Scientist: The target is an ImmA/IrrE family metallo-endopeptidase from Lactobacillus: MSKNILRLYREIRIISRKFDNMQNMDEVLDWITRFCWSKKIGIQYIPYMDPHDPSICYEWPRLIIFNENWHKIAEKPFMLSHEIGHILNGDTSHYHNHNCLHGVGEEEYLANVFAIKLLIQYCQENDIHFNNIYDFAKAFGIPSNVYYILEKYIDVNKCNIVDF

The starting binder is a nanobody: QVQLQESGGGLVQAGGSLKLSCTASGLTFPLIAMGWFRQIARKKREFVASIQAGNGIANYLDSVKGRFIISRDDAKNTLYLQMNSLKPEDTAVYYCAASVLRPGSRRYRLKTYWGQGTQVTVSS

Co-folded model of the target and the binder:
């Protein structure tokens, strides 16, 4: 086995360890934004919203009002993915609070499931892997009250969905 | 106060064309999106088409895709709907809608304004 093959093998295995929420935030949000555009969903990035005002989505006109000033910066990838889920699921409730528990019910659960699936798709397309579900959650700002979904459906060693 | 004025409705033969216009006035907040809805008597308003300000993303009801074209003149705050290959099923009152982003006390909220409607009648 040549040293070049071993070196490549290590680089593949380390990709997930190099991913960090703060270092890769712009890349992830840009990817999610392009996903929005592919689904004809608009986003208005509002930099002067109150830091504690949740982002909002509107089925009409298929628009997300995204709080760019959100006080928990690390949560932004999950927050945006969650709002996309509401629009694609056709939900009419549009409020999202900072702990993701407001409006708990089938719509919120399904939007959380959508957001996790979308972030897994990002990882699969970019060959990103994590050692455990909590590193995955930290990387994308998934709050702890959503961890039960991760524990049920995620094989983090393969960054793969186990069955929904 | 925000006002939306529709024009361009009327009677047209099947297969014909109409161009609807909607002019927004009294806007004190940024316009986010405009769109067209239609209503047949005693039914809910049905989405027809929308266009977002700035990015120009347009969405259409499936049954009008390829026949209707939504566009906007940002300088005039005027929305258009070019309706081609009209069918009797397109007969309805067409309403213009405009959404603005309004600040509340500590929150931004989307506020939607509606026009009075313009009748489109397509005869066979």
């Amino acid at each position: 086995m040549s040293k070049n093959i071993l070196r490549l093998y290590r680089e593949i295995r380390i990709i997930s360890r190099k991913f960090d929420n703060m270092q890769n935030m712009d890349e992830v949000l840009d990817w999610i934004t392009r996903f929005c555009w592919s689904k004809k969903i608009g986003i208005q990035y509002i930099p002067y919203m109150d830091p504690h005002d949740p982002s909002i989505c509107y089925e009409w006109p298929r628009l997300i009002i995204f709080n760019e000033n959100w006080h928990k910066i690390a949560e932004k990838p999950f927050m945006l993915s969650h709002e996309i889920g509401h629009i694609l699921n056709g939900d009419t409730s549009h409020y999202h609070n900072h702990n993701c528990l407001h409006g708990v019910g089938e719509e919120e659960y399904l939007a959380n499931v959508f957001a996790i699936k979308l972030l897994i798709q990002y990882c699969q397309e970019n060959d990103i892997h994590f050692n455990n579900i909590y590193d995955f959650a930290k990387a994308f700002g998934i709050p702890s009250n959503v961890y039960y979904i991760l524990e049920k459906y995620i094989d983090v060693n393969k960054c793969n969905i186990v069955d929904f | 106060q925000v006002q939306l004025q529709e024009s361009g409705g009327g009677l047209v033969q099947a297969g014909g064309s109409l161009k609807l216009s909607c002019t927004a006035s009294g806007l004190t907040f940024p316009l986010i999106a405009m769109g067209w809805f239609r209503q047949i008597a005693r039914k809910k308003r049905e989405f027809v088409a929308s266009i977002q300000a700035g990015n120009g993303i347009a969405n259409y009801l499936d049954s009008v895709k390829g026949r209707f074209i939504i566009s906007r003149d940002d300088a005039k705050n005027t929305l258009y709907l070019q309706m081609n290959s009209l069918k009797p099923e397109d007969t309805a009152v067409y309403y213009c809608a405009a959404s603005v982003l309004r600040p509340g006390s500590r929150r931004y909220r989307l506020k939607t304004y509606w026009g009075q409607g313009t009748q489109v009648t397509v005869s066979s």

How does it sit?

Colleague: Numbering each chain sequentially, binder F37, F47, A97, S99 and T112 surround target W60. Binder A33 meets target P61, CDR2 hydrogen-bonds around target K40, P61 and R62, and CDR3 covers target I46, M49, D53, Y58 and I65. Every structure and outcome here is computed, not measured. Each step starts from the parent, the best design so far.

Scientist: Binder R106 grazes target D53. Does R106S reduce binding?

Colleague: No, predicted binding holds, and the parent stays. Serine grazes D53 too, so arginine probably adds little in this pose.

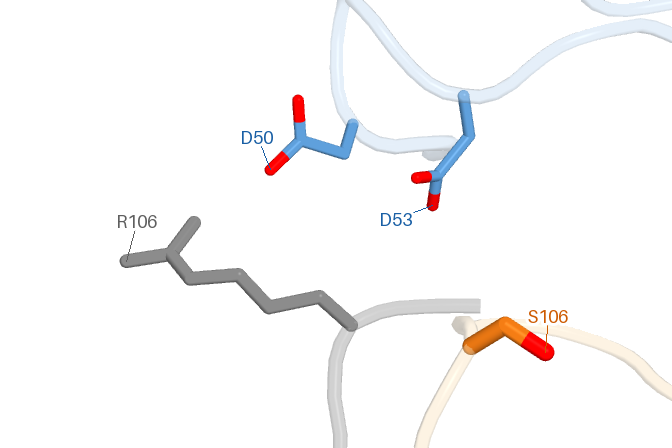
R106S near target D50 and D53, with the old side chain gray, the new orange and target residues blue. Each close-up shows one of several predicted models, with close polar atoms joined by dashes; a bond that most other predictions lack is treated as absent in the text.

Scientist: Binder S99 lies against target W60. Does S99Y improve the fit?

Colleague: No, predicted binding worsens sharply, with no reliable placement. Tyrosine probably needs more room than W60 leaves.

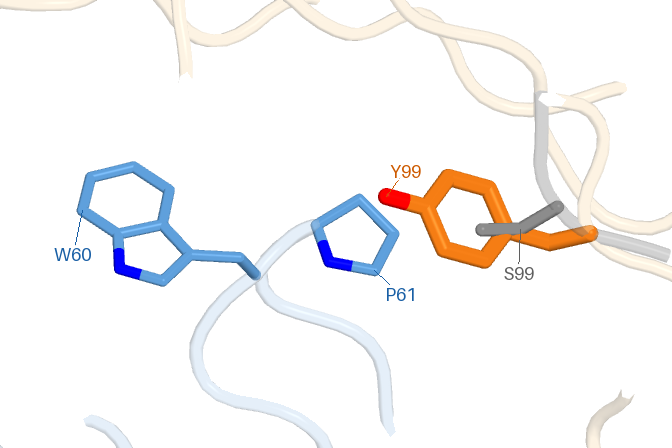
S99Y beside target W60 and P61.

Scientist: Binder T112 also rests on target W60. Does T112S weaken or strengthen binding?

Colleague: Neither; the prediction is steady, so we keep threonine. Binder S112 and S99 now hydrogen-bond to W60 instead of packing, apparently an even trade.

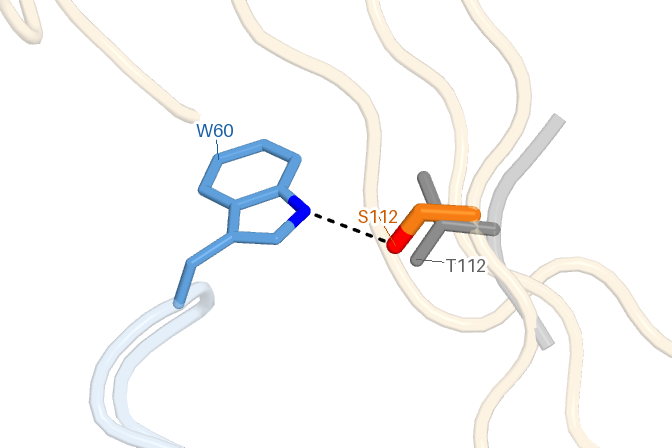
T112S beside target W60.

Scientist: Binder Q52 hydrogen-bonds to the target backbone at P61 and R62. Summarise the consequence of Q52R.

Colleague: Enhanced predicted binding, making this the parent. Arginine keeps those bonds while the pose shifts. Binder N59 loses its hydrogen bonds, but binder S50 gains one to target W60, and binder R106 forms a backbone bond with target D50. The benefit may come from this reseating.

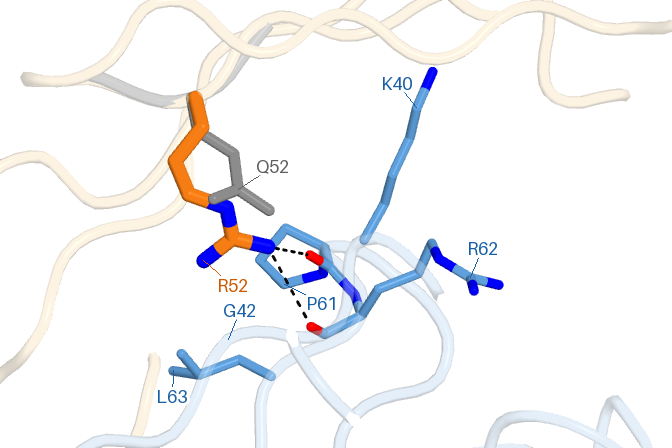
Q52R near target K40, P61 and R62, with the old binder laid onto the new pose.

Scientist: Binder S50 now both touches and hydrogen-bonds to target W60. Real talk, is S50V bad news?

Colleague: Yes, predicted binding suffers badly. Valine contacts target W60 and P61 but cannot make that bond, and several CDR3 contacts disappear. Its branched side chain may crowd the site.

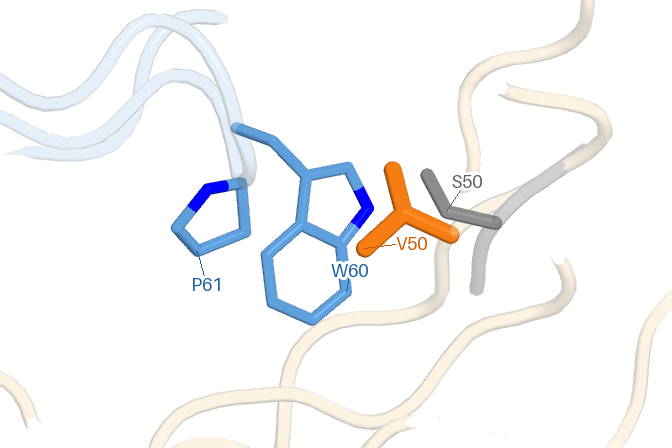
S50V beside target W60 and P61.

Scientist: Binder L110 touches target Y58, P61, L63 and I65, and its backbone hydrogen-bonds to Y58. With L110P, does the binder hold on differently?

Colleague: Yes, it's predicted to lose much of its hold, and its position becomes uncertain. Proline lacks a backbone NH and leucine's reach, so both the bond and the hydrophobic packing probably suffer.

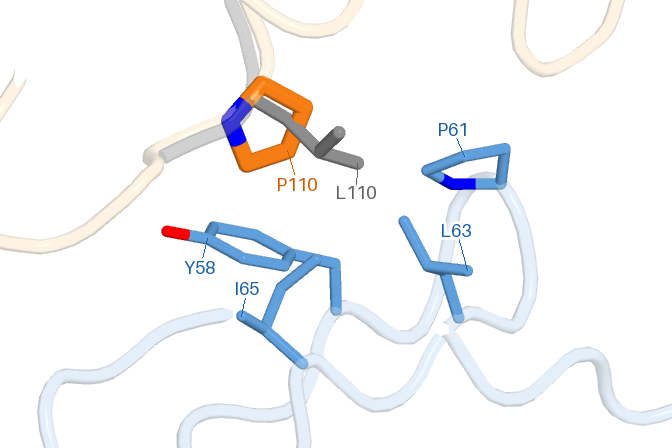
L110P among target Y58, P61, L63 and I65.

Scientist: Binder N59 touches target K40, R106 bonds to target D50's backbone, and Y108 covers target I46 and M49. Do N59K, R106K and Y108F together reduce binding?

Colleague: Yes, sharply in the prediction, leaving no dependable pose. Lysine at 59 might repel target K40 and R62, but no swap is isolated.

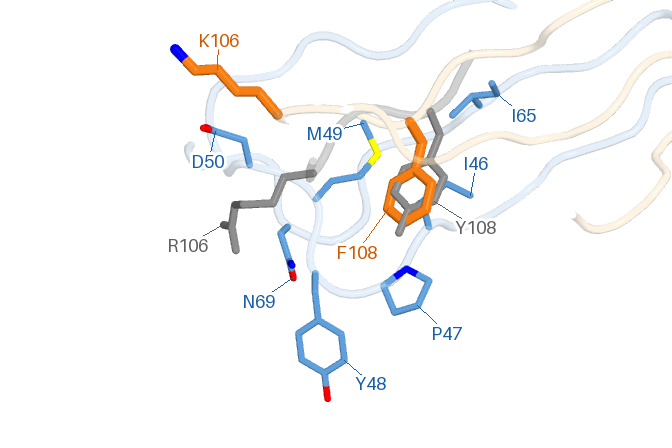
Y108F and R106K near target I46, M49 and D50.

Scientist: Binder G54 makes no lasting target contact. Does G54N improve the fit?

Colleague: No, predicted binding is unchanged, and glycine stays. Asparagine makes no lasting contact either, probably lying outside the interface.

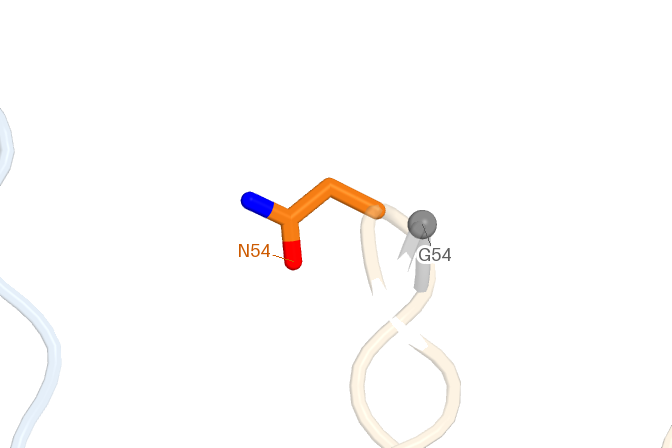
G54N, with no target residue close enough to draw.

Scientist: Binder I32 touches target L63, L110 grips target Y58 and its neighbours, and T112 brushes target W60. Do I32V, L110P and T112D weaken or strengthen binding?

Colleague: They greatly weaken it in the model. The pose shifts: binder V32 meets target Y58, and D112 hydrogen-bonds to target H94. Binder P110 touches target I56, Y58, H94 and Y95 but loses the backbone bond. Proline was damaging alone, so it's the likeliest cause.

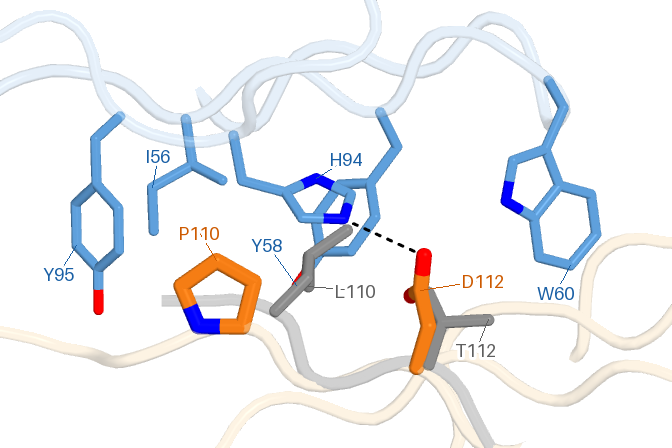
L110P and T112D near target Y58, W60 and H94, with the old binder laid onto the new pose.

Scientist: Binder S105 and K111 have no stable target contacts, while L110 bonds to target Y58. Summarise the effect of S105G, L110P and K111Y.

Colleague: Greatly reduced predicted binding, without a trustworthy pose. Proline could account for that, though the others may contribute.

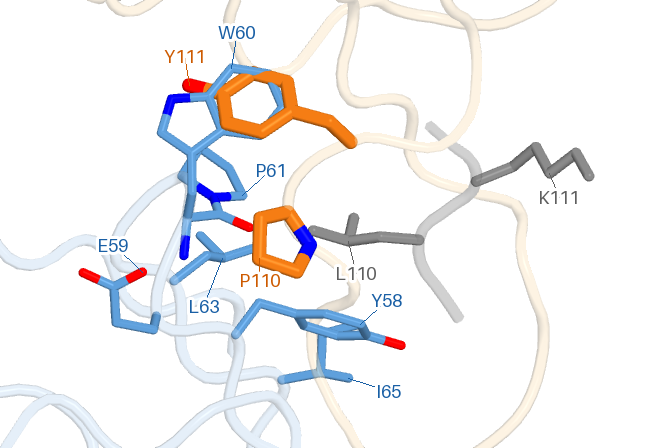
L110P and K111Y near target Y58, W60 and P61, with the variant laid onto the parent's pose.

Scientist: Take binder K111 alone, with no regular target partner. Is K111Y bad news?

Colleague: Yes, predicted binding falls steeply, and no clear placement emerges. The contacts don't explain it; perhaps the ring disturbs CDR3's shape.

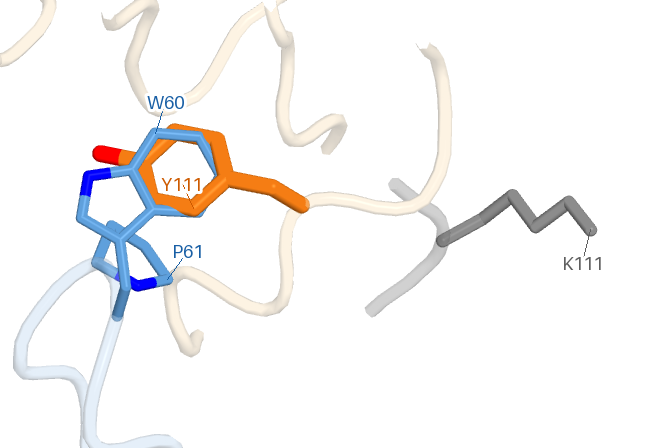
K111Y near target W60 and P61, with the variant laid onto the parent's pose.

Scientist: Binder G54 sits clear, S99 touches target W60 and P61, and T112 skims W60. Do G54N, S99A and T112D change the hold?

Colleague: Yes, the predicted hold loosens. Those positions keep similar contacts, but binder S50 loses its bond to target W60, and binder R109 its salt bridge to target D53. G54N was neutral alone. Aspartate's charge may suit the tryptophan's surroundings poorly, though that isn't isolated.

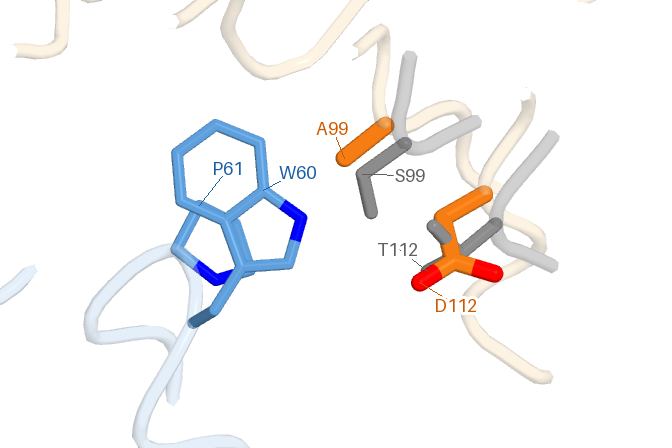
S99A and T112D beside target W60 and P61.

Scientist: Binder A33 rests against target P61. Does A33Y reduce binding?

Colleague: Yes, heavily in the prediction, with no settled pose. A methyl group fits against P61, where a ring probably cannot.

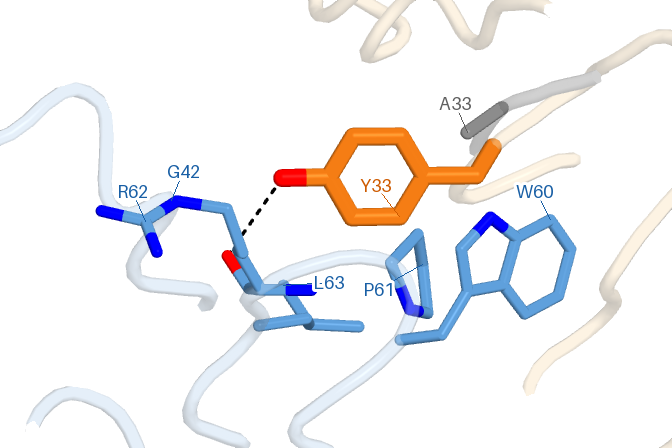
A33Y near target W60, P61 and R62.

Scientist: Binder R52 bonds to the target backbone at P61 and R62. Does R52Y improve the fit?

Colleague: No, predicted binding worsens. Tyrosine keeps both bonds, adds one to target G42's backbone, and lies against G42 and P61. Yet binder S50 and R106 lose their bonds, so the rigid ring may compromise seating elsewhere.

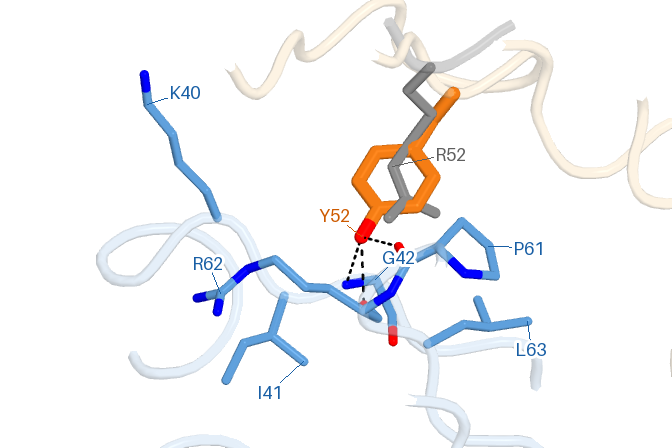
R52Y near target G42, P61 and R62.

Scientist: Binder N59 touches target K40, R106 bonds to target D50's backbone, and R107 salt-bridges target D53. Do N59L, R106K and R107Y weaken or strengthen binding?

Colleague: They weaken it, as modelled. Binder L59 touches target K40 and R62, K106 only grazes target D53, and Y107 meets target D53 and I56. Binder positions 107 and 109 both lose salt bridges to D53, a plausible cost, though the swaps can't be separated.

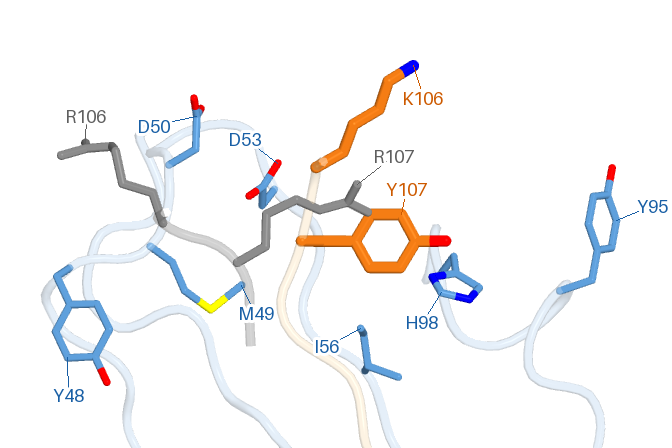
R107Y and R106K near target D50, D53 and I56.

Scientist: Binder I32 touches target L63, R52 bonds to the target backbone at P61 and R62, and S99 meets target W60 and P61. Summarise I32V, R52L and S99A together.

Colleague: Enhanced predicted binding, so this becomes the parent. The pose shifts, with binder V32 on target L63, L52 on target P61 and A99 on target W60. Binder I57 reaches target W37 and binder N59 regains its bond to target K40's backbone, although binder S50 loses its hydrogen bond. Compact nonpolar side chains may suit this hydrophobic patch, but no single swap earns the credit.

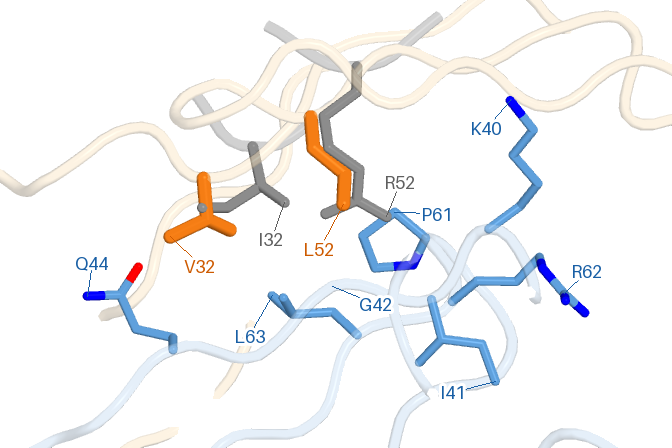
R52L and I32V near target P61, R62 and L63.

Scientist: Binder L52 rests on target P61, R106 now salt-bridges target D50, and L110 covers target Y58, W60 and P61. Are L52M, R106G and L110V bad news?

Colleague: Yes, predicted binding suffers. Binder M52 makes only glancing contacts, and G106 has a backbone bond to target D50 but no salt bridge. Binder V110 keeps its bond and packing with target Y58 but misses W60 and P61. Any of these losses could matter.

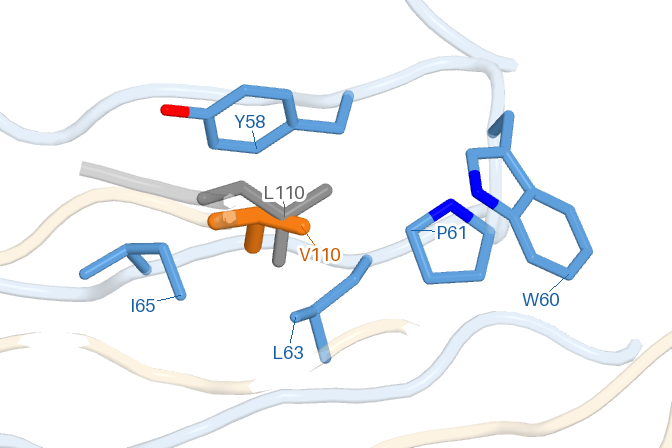
L110V near target Y58, W60 and P61.

Scientist: Binder S50 touches target W60, R107 salt-bridges target D53 and meets Y95, and R109 brushes target I56, Y58 and Y95. Do S50Y, R107K and R109K change the hold?

Colleague: Yes, the predicted hold is far weaker. Binder Y50 contacts target W60, P61 and R62 and bonds to P61's backbone, but binder L110 loses W60. Binder K107 touches target D53 without a salt bridge, and K109 only skims target Y58. Crowding at 50 would echo S50V, though the lysines may contribute.

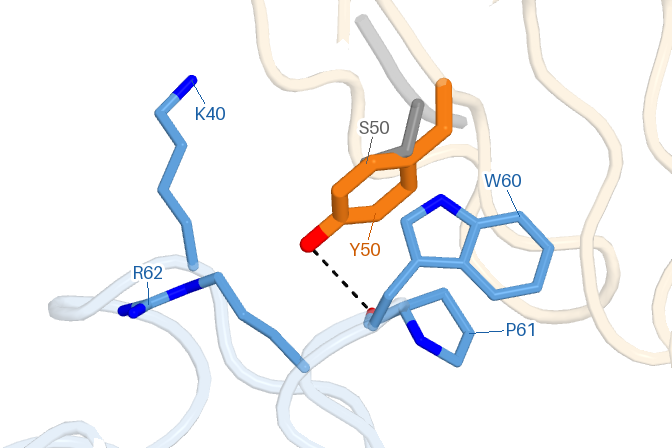
S50Y near target W60, P61 and R62.

Scientist: Which design comes out best overall?

Colleague: The one carrying I32V, Q52L and S99A. It's predicted to bind far better than the start, with moderate confidence in its interface: QVQLQESGGGLVQAGGSLKLSCTASGLTFPLVAMGWFRQIARKKREFVASILAGNGIANYLDSVKGRFIISRDDAKNTLYLQMNSLKPEDTAVYYCAAAVLRPGSRRYRLKTYWGQGTQVTVSS

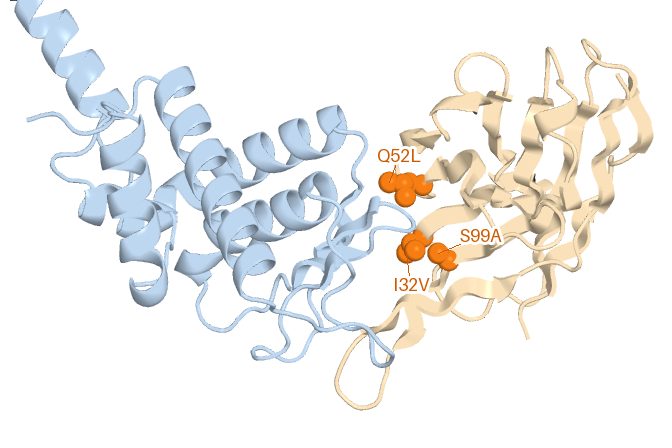
The final complex, target pale blue and binder pale orange, with side chains that differ from the start as orange spheres.

Scientist: So what does this target want?

Colleague: The predictions favor enclosing target W60 and P61 with binder aromatics at 37 and 47, small residues at 33, 50, 97 and 99, and threonine or serine at 112. They favor leucine at 110, with its backbone bond to target Y58, and leucine at 52 alongside V32 and A99.

Around that core, binder L101 and Y108 cover target I46, M49 and I65, while binder N59 hydrogen-bonds to target K40 and R62. Binder arginines at 106 and 107 pair with target D50 and D53, though 106 tolerated serine in the starting pose.

The predictions argue against tyrosine at binder 33, 52, 99 or 111, larger residues at 50, and proline at 110.